# Shaping a nanobody against a GxxExxY protein

A tyrosine, with a broad ring and a hydroxyl able to form hydrogen bonds, is the landmark of this site on a GxxExxY protein from Candidatus Magasanikbacteria. Around it lies a mostly helical surface of small, aliphatic and positively charged residues. The binder is a nanobody of 118 residues. All structures and binding effects here are computed, and none has been tested by experiment.

Target sequence: MVNNNYTLRRNDLLYPELSYKINGVLFGVHNAIGGNNLERYVQKAVAIGLKKVRLKFEEQYYVPIKYNDKIVGKYFLDFLIEDKVVLELKRGRFIPKNIYSQVGQYLDSLGFKLAIIGCFAQDCVVIKRIVNHNLFS

Starting nanobody: EVQLQESGGGLVQAGGSLRLSCAASGSLTDFDIVGWYRQAPGKQREVVAVIFGGDITLYVDSVKGRFTISRDNAKNTVYLQMNSLKPEDTAVYYCNVAALLSGRPAEWGKGTLVTVSS

Computed backbone of the complex, before any changes:
Amino acid sequence: MVNNNYTLRRNDLLYPELSYKINGVLFGVHNAIGGNNLERYVQKAVAIGLKKVRLKFEEQYYVPIKYNDKIVGKYFLDFLIEDKVVLELKRGRFIPKNIYSQVGQYLDSLGFKLAIIGCFAQDCVVIKRIVNHNLFS
Amino acid sequence: EVQLQESGGGLVQAGGSLRLSCAASGSLTDFDIVGWYRQAPGKQREVVAVIFGGDITLYVDSVKGRFTISRDNAKNTVYLQMNSLKPEDTAVYYCNVAALLSGRPAEWGKGTLVTVSS
């Protein structure tokens, strides 16, 4: 008799095991410190959580904004996890539409497939996934 | 489970100082985050100062330079030295500890009232 193991992937589910660990960290941090805290407090708590689940990550990952090979600006991702998944932390429940476009642009320029946005609201964490559709063509 | 007991609150004139203490019934080294929150009447509870792991501290901007968080692991006690107190520092101050991803709930003290008169 063959045991069925769960191996099902949804069409839009990228890095399912990595995403599960990241989401668990976000929920665990919110459970411990709540949502109405300083961004740098939340970021440091998330960094501790990522270490506890033994994920490799970089904090404040530098992204130069270039025009004609000249740096005209810069951006810092909150986390790059396992060299694969961008994680952005926000306060509140609402994510402005320009943030989706901005993150998608960074994914495309950097060649990453997935970003997760963790929104720390007072009563919950809201998790949004942004998928880089250009890498599937 | 750990129990937390705050002490050191009271009435003080603006410009004065107080030192809050939080005695823990167990080892503080078991927690990833140890700190102080406060709640003024009619406001949400806010972080005041925290210690991450061993040494990393964070303060809310309104107390930076005036308040100092510290701990004595041998005594399982967390301190908040509050200098140059202002009437807007009036609040109930809570000690808090958290072990991230442990499945245990965060632990809170019962609070100690600090009143700063003008």

Numbering runs sequentially along each chain and follows no antibody scheme. The landmark is target Y41, which the starting binder surrounds with I33, Y37, V47, V50, F52 and L58. Each round makes one or more replacements in the template, meaning the best design so far, and is judged against it.

## Round 1: V50F+Y59L

Q: How is predicted binding affected by V50F+Y59L?

A: Very negatively. In CDR2, binder V50 rests against target Y41, whereas F50 keeps no lasting contact. The backbone hydrogen bond from binder position 59 switches from target R40 to Y41. A phenyl ring may be too bulky for valine's space, though the pairing leaves the cause open. The template stays.

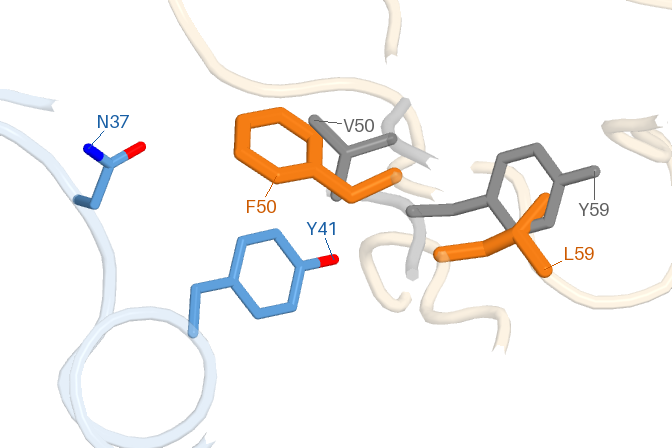
V50F+Y59L near target N37 and Y41, with old side chains in gray, new ones in orange and target residues in blue. These views use one predicted model apiece and draw its polar contacts as dashes; a bond that most other predictions lack is treated as absent in the text.

## Round 2: Y59D

Q: Say we engineer Y59D into the binder. Is the prediction a gain, a loss or no real change in binding?

A: No real change. The backbone hydrogen bond to target R40 gives way to a glancing contact, and the new carboxylate forms no salt bridge with that arginine. Neither the tyrosine ring nor its backbone bond seems essential. Y59 is kept.

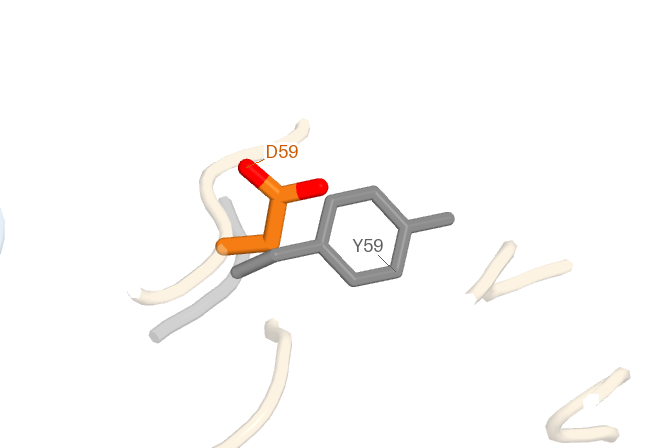
Y59D, with no target residue near enough to be drawn.

## Round 3: D32L+L100I

Q: Is predicted binding increased, decreased or unchanged by D32L+L100I?

A: Greatly decreased. In the template, binder D32 in CDR1 lies against target I48 and forms a salt bridge with K52, while binder L100 in CDR3 covers target V29, A45 and I48. The variant cannot be placed reliably on the target. Leucine cannot make a salt bridge, which is a plausible cause, but this round does not separate the replacements. Neither is adopted.

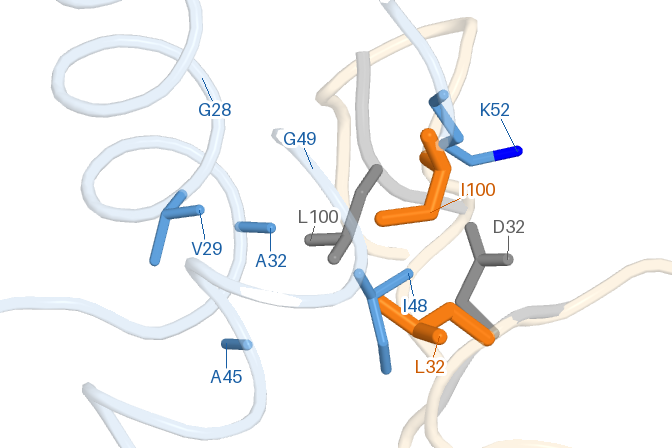
D32L+L100I laid onto the template's pose, near target V29, A45, I48 and K52.

## Round 4: V50F+L101W

Q: What does V50F+L101W do to the binder's predicted affinity for the target?

A: Lowers it sharply. Binder V50 normally meets target Y41, and L101 in CDR3 lies across target V25, G28, G49 and K52. With both enlarged, the model finds no dependable binding arrangement. Glycines let a side chain come close to a helix, and that close fit may leave little room for an indole. V50F could also be responsible. The template stands.

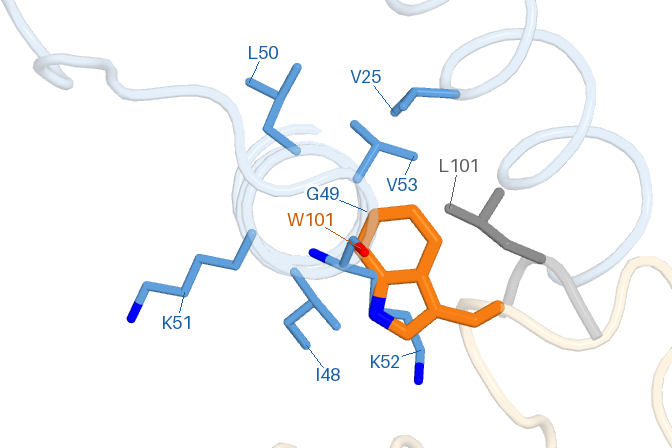
L101W laid onto the template's pose, near target V25, G49, K52 and V53.

## Round 5: D32N

Q: How does D32N affect predicted binding?

A: Very negatively. Asparagine has nearly the shape of aspartate but lacks its charge, and the complex no longer takes on a trustworthy geometry. This isolated change suggests that the salt bridge to target K52 matters greatly. Losing it could also account for round 3. Binder D32 stays.

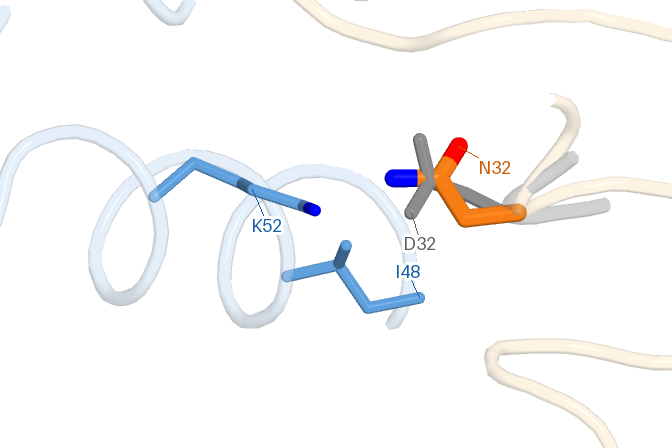
D32N beside target I48 and K52.

## Round 6: L101A

Q: Suppose the binder carries L101A. Does the model give a gain, a loss or no real change?

A: A large loss. Leucine spans target V25, G28, G49 and K52, while alanine only grazes G24, G28 and V53. Hydrogen bonds from binder Q44 to target N36 and from the binder Y59 backbone to target R40 also disappear. A methyl group seems too short to fill this patch and steady the interface. L101 is retained.

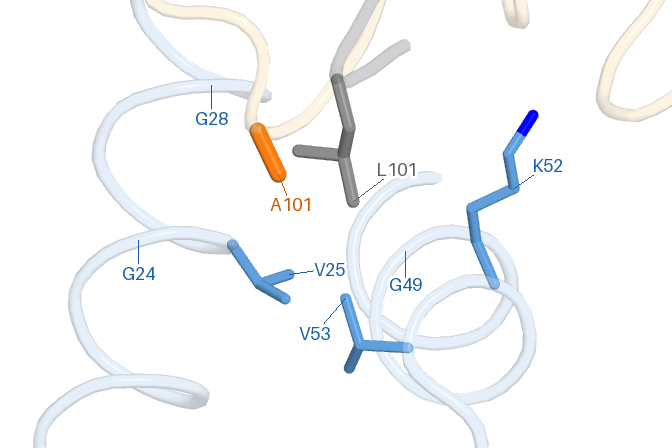
L101A among target G24, V25, G28, G49, K52 and V53.

## Round 7: V50F+F52W

Q: Classify the predicted effect of V50F+F52W on binding: increased, decreased or unchanged?

A: Decreased, by a wide margin. Binder V50 and F52, both in CDR2, share target Y41, and F52 also reaches target K44 and I48. Enlarging both leaves no credible docked structure, perhaps through crowding around the tyrosine. Every variant with V50F has fared badly, though always with a second replacement. The template is unchanged.

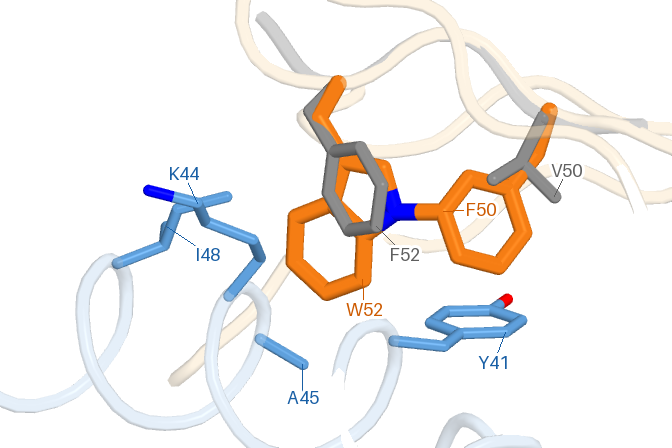
V50F+F52W laid onto the template's pose, near target Y41, K44, A45 and I48.

## Round 8: G53E+A99I

Q: What does G53E+A99I do to predicted affinity?

A: Raises it. Neither binder G53 in CDR2 nor A99 in CDR3 has a persistent contact in the template. Now E53 brushes target I48, and I99 brushes target A32. Such light contacts explain little, although an acid may suit the nearby lysines and isoleucine adds nonpolar surface. The credit cannot be divided, and both enter the template.

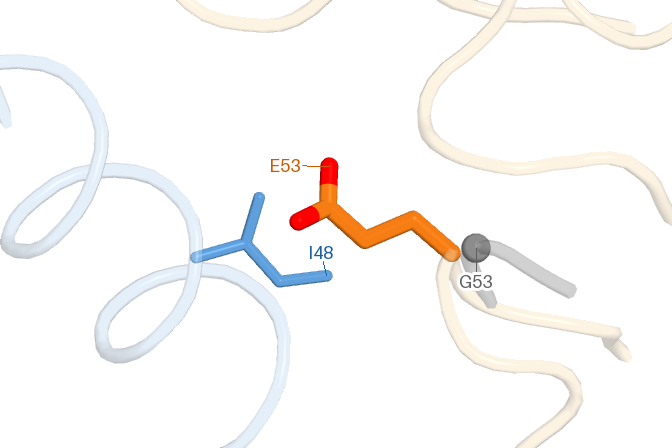
G53E beside target I48.

## Round 9: L100I

Q: How is predicted binding affected by L100I alone?

A: Positively. Binder L100 touches target V29, A45, I48 and K52. Isoleucine keeps the I48 contact and adds a hydrogen bond from its backbone to target K52, which binder L101 stops touching. Branching closer to the main chain may position the loop for that bond. The result also points toward D32L as the trouble in round 3, although the template has since changed. I100 is carried forward.

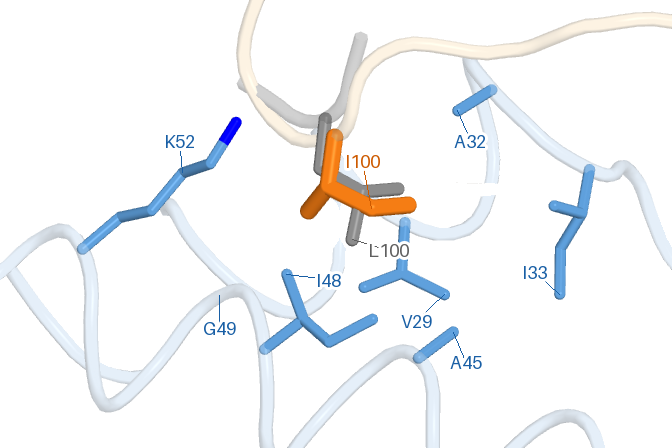
L100I amid target V29, A45, I48 and K52.

## Round 10: T29S

Q: Say we introduce T29S. Is a gain, a loss or no real change in binding expected?

A: No real change. Binder position 29 in CDR1 makes no sustained contact as either residue, so the missing methyl probably matters little. Elsewhere, binder Q44 gains a hydrogen bond to target Q122, and the binder Y59 backbone loses its bond to target R40. The template keeps T29.

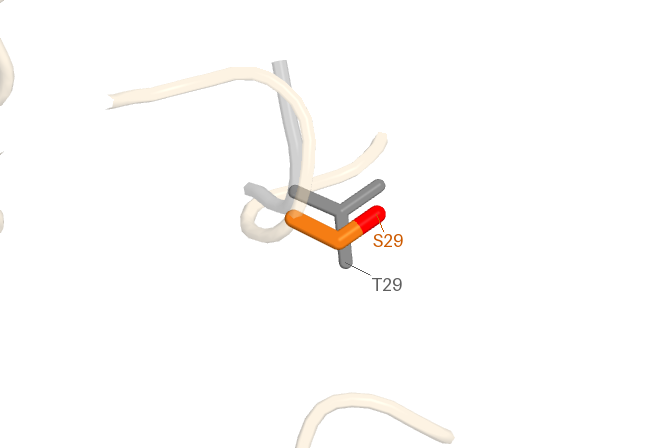
T29S, with no target residue close enough to show.

## Round 11: I33F

Q: Does I33F leave predicted binding increased, decreased or unchanged?

A: Essentially unchanged. In CDR1, binder I33 meets target Y41, and phenylalanine extends this to A45 and I48. Binder Y37 gains contact with target N37, while binder Q44 and the R45 backbone gain hydrogen bonds to target Q122 and N36, respectively.

However, target Y41 loses its hydrogen bond to binder Y37 and its contact with binder F52, and the salt bridge from binder D61 to target R40 breaks. The gains and losses appear to cancel, and I33 remains.

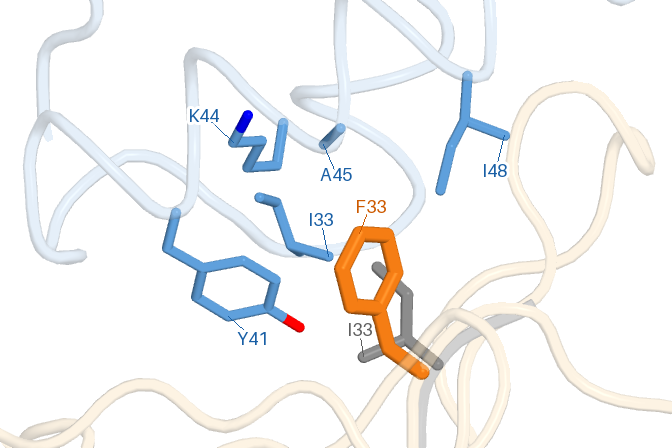
Binder I33F near target Y41, K44, A45 and I48.

## Round 12: L101Y

Q: What does L101Y do to the modeled affinity?

A: Lowers it. Binder L101 lies over target V25, G28 and G49. Tyrosine keeps V25 but trades those glycines for G24 and V53. Taken with the alanine result, this suggests a patch that needs enough nonpolar bulk in a compact shape. Leucine stays.

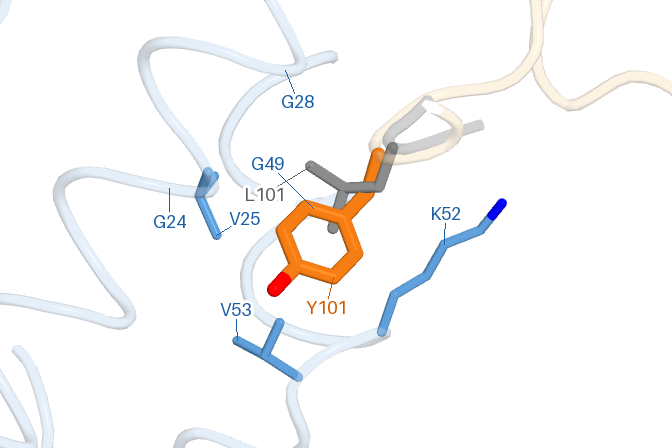
L101Y near target G24, V25, G28, G49 and V53.

## Round 13: F52L+A106G

Q: How does predicted binding respond to F52L+A106G?

A: Positively. In the current template, binder F52 touches target Y41 and K44. Leucine keeps both and also reaches I48. In CDR3, binder position 106 shares a main-chain hydrogen bond with target A32, as either alanine or glycine. Leucine may fit the helix better, or glycine may ease the loop's backbone, and the round cannot tell which. Both join the template.

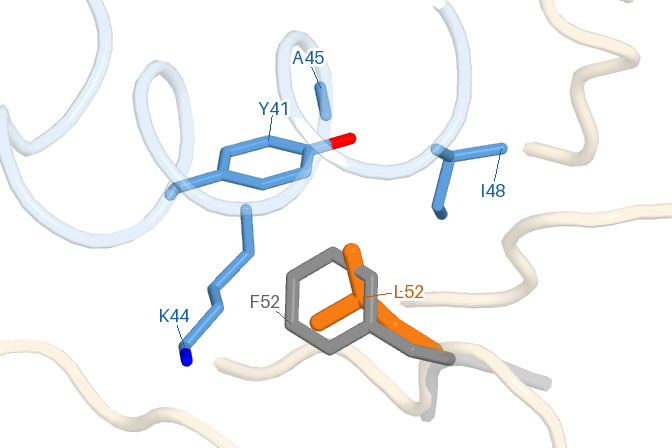
F52L against target Y41, K44, A45 and I48.

## Round 14: P105Q

Q: Suppose we build in P105Q. Is the computed result a gain, a loss or no real change?

A: A loss. Binder P105 in CDR3 only skims target N31 and A32, and glutamine skims A32 alone. More telling, the flanking backbone hydrogen bonds vanish, from binder R104 to target N31 and from binder G106 to target A32. Proline's rigid ring probably holds its neighbors in position. P105 is kept.

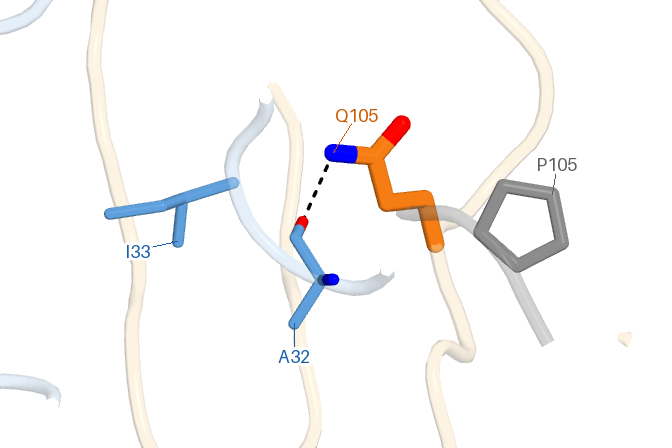
P105Q near target A32 and I33, with the old binder laid onto the new pose.

## Round 15: R104Y

Q: Classify predicted binding after R104Y as increased, decreased or unchanged.

A: Decreased. The backbone of binder R104 in CDR3 bonds to target N31, whereas tyrosine makes only a faint contact with target A32. The hydrogen bonds from binder G106 to target A32 and from binder Q44 to target N36 go too. Since arginine's bond comes from its main chain, the side chain may act indirectly through loop shape. The template holds.

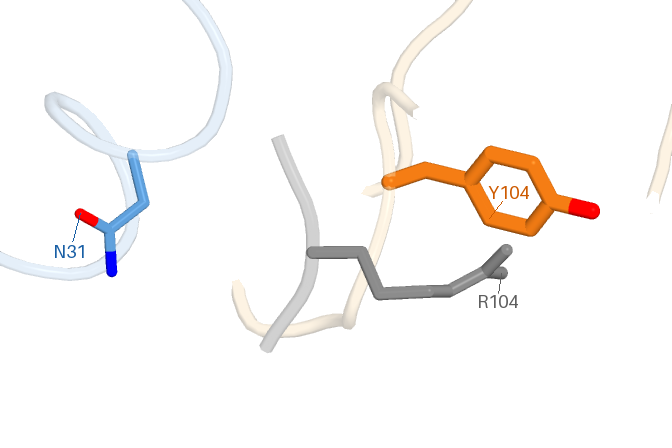
R104Y beside target N31.

## Round 16: D32E+L101W

Q: What does D32E+L101W do to the binder's expected affinity?

A: Lowers it greatly. Binder E32 touches target I48 and K52 but loses the salt bridge, despite keeping the charge. Binder W101 leaves leucine's patch for target Y20, K21, G24 and V53, and hydrogen-bonds to the K21 backbone. Binder I100 picks up target V29 and G49.

Meanwhile, the template's salt bridge from binder E53 to target K51 is lost, along with the hydrogen bonds from binder Q44 and G106. The longer side chains seem to shift the binder, and either could be responsible. Neither is retained.

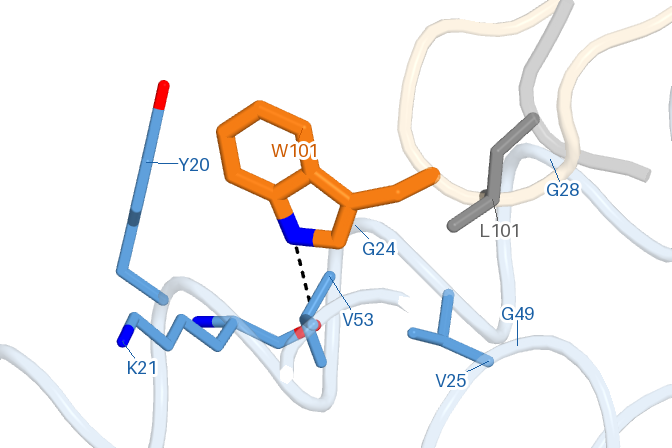
L101W near target Y20, K21, G24, V25 and V53.

## Round 17: P105Y

Q: How is modeled binding affected by P105Y?

A: Very negatively. Tyrosine gives up proline's light contacts with target N31 and A32 and establishes none of its own. As with glutamine, the backbone bonds from binder R104 and G106 disappear. The same losses with such different side chains support a structural role for proline, though they do not explain why tyrosine costs more. P105 stays.

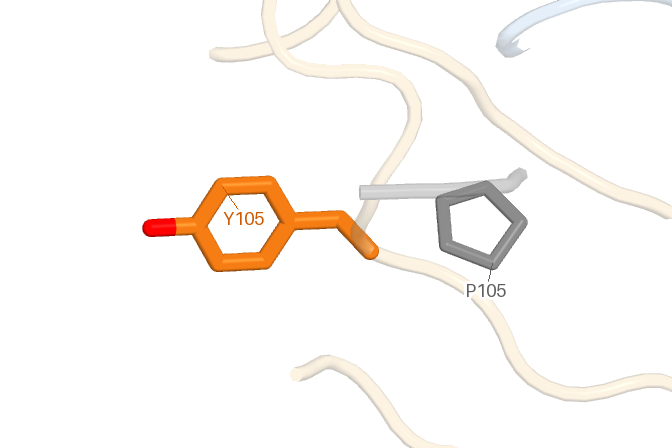
P105Y with the old binder laid onto the new pose and no target residue near enough to draw.

## Round 18: I99L+R104L

Q: Say we engineer I99L+R104L into the binder. Is a gain, a loss or no real change predicted?

A: A large loss. Binder position 99 stays in marginal contact with target A32 and K52, but L104 loses the backbone bond to target N31 and finds no substitute. Binder G106 also loses its bond to target A32, and binder V47 leaves target L38. The resemblance to R104Y suggests the loop is disturbed again, although I99L may contribute. The template is kept.

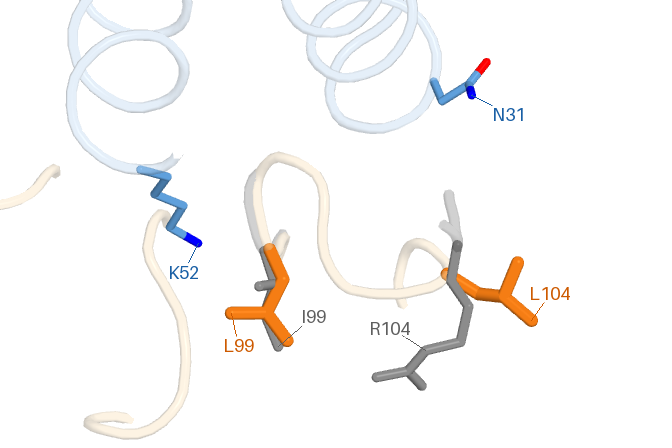
I99L+R104L near target N31 and K52.

## The resulting design: F52L+G53E+A99I+L100I+A106G

The best design is the template from round 13. It is predicted to bind far better than the starting nanobody, and its interface is modeled with confidence.

Final sequence: EVQLQESGGGLVQAGGSLRLSCAASGSLTDFDIVGWYRQAPGKQREVVAVILEGDITLYVDSVKGRFTISRDNAKNTVYLQMNSLKPEDTAVYYCNVAIILSGRPGEWGKGTLVTVSS

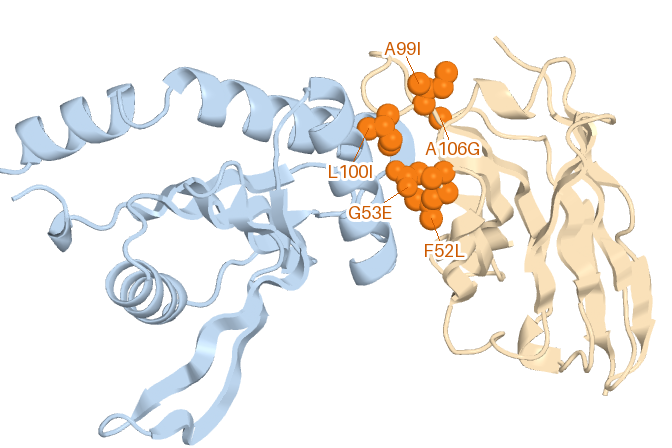
The final complex, with the target in pale blue, the binder in pale orange and side chains that differ from the start as orange spheres.

## What this target wants

Around target Y41, the predictions favor moderately sized nonpolar side chains at binder I33, V47, V50, L52 and L58, with a hydrogen bond from binder Y37. Phenylalanine is tolerated at binder position 33, but every pair that enlarges position 50 fares badly.

Toward the target's lysines, they favor acids. The short carboxylate of binder D32 pairs with target K52, and even a neutral mimic is costly. Binder E53 pairs with target K51, although its own contribution is never isolated.

In CDR3, they favor I100, which touches target I48 and bonds through its backbone to K52, and L101, which covers target V25, G28 and G49. Both alanine and aromatic rings are best avoided at position 101.

Finally, they favor keeping binder R104, P105 and G106, whose backbone bonds to target N31 and A32 appear to depend on loop shape. A residue such as P105 can be worth preserving even when it makes little contact itself.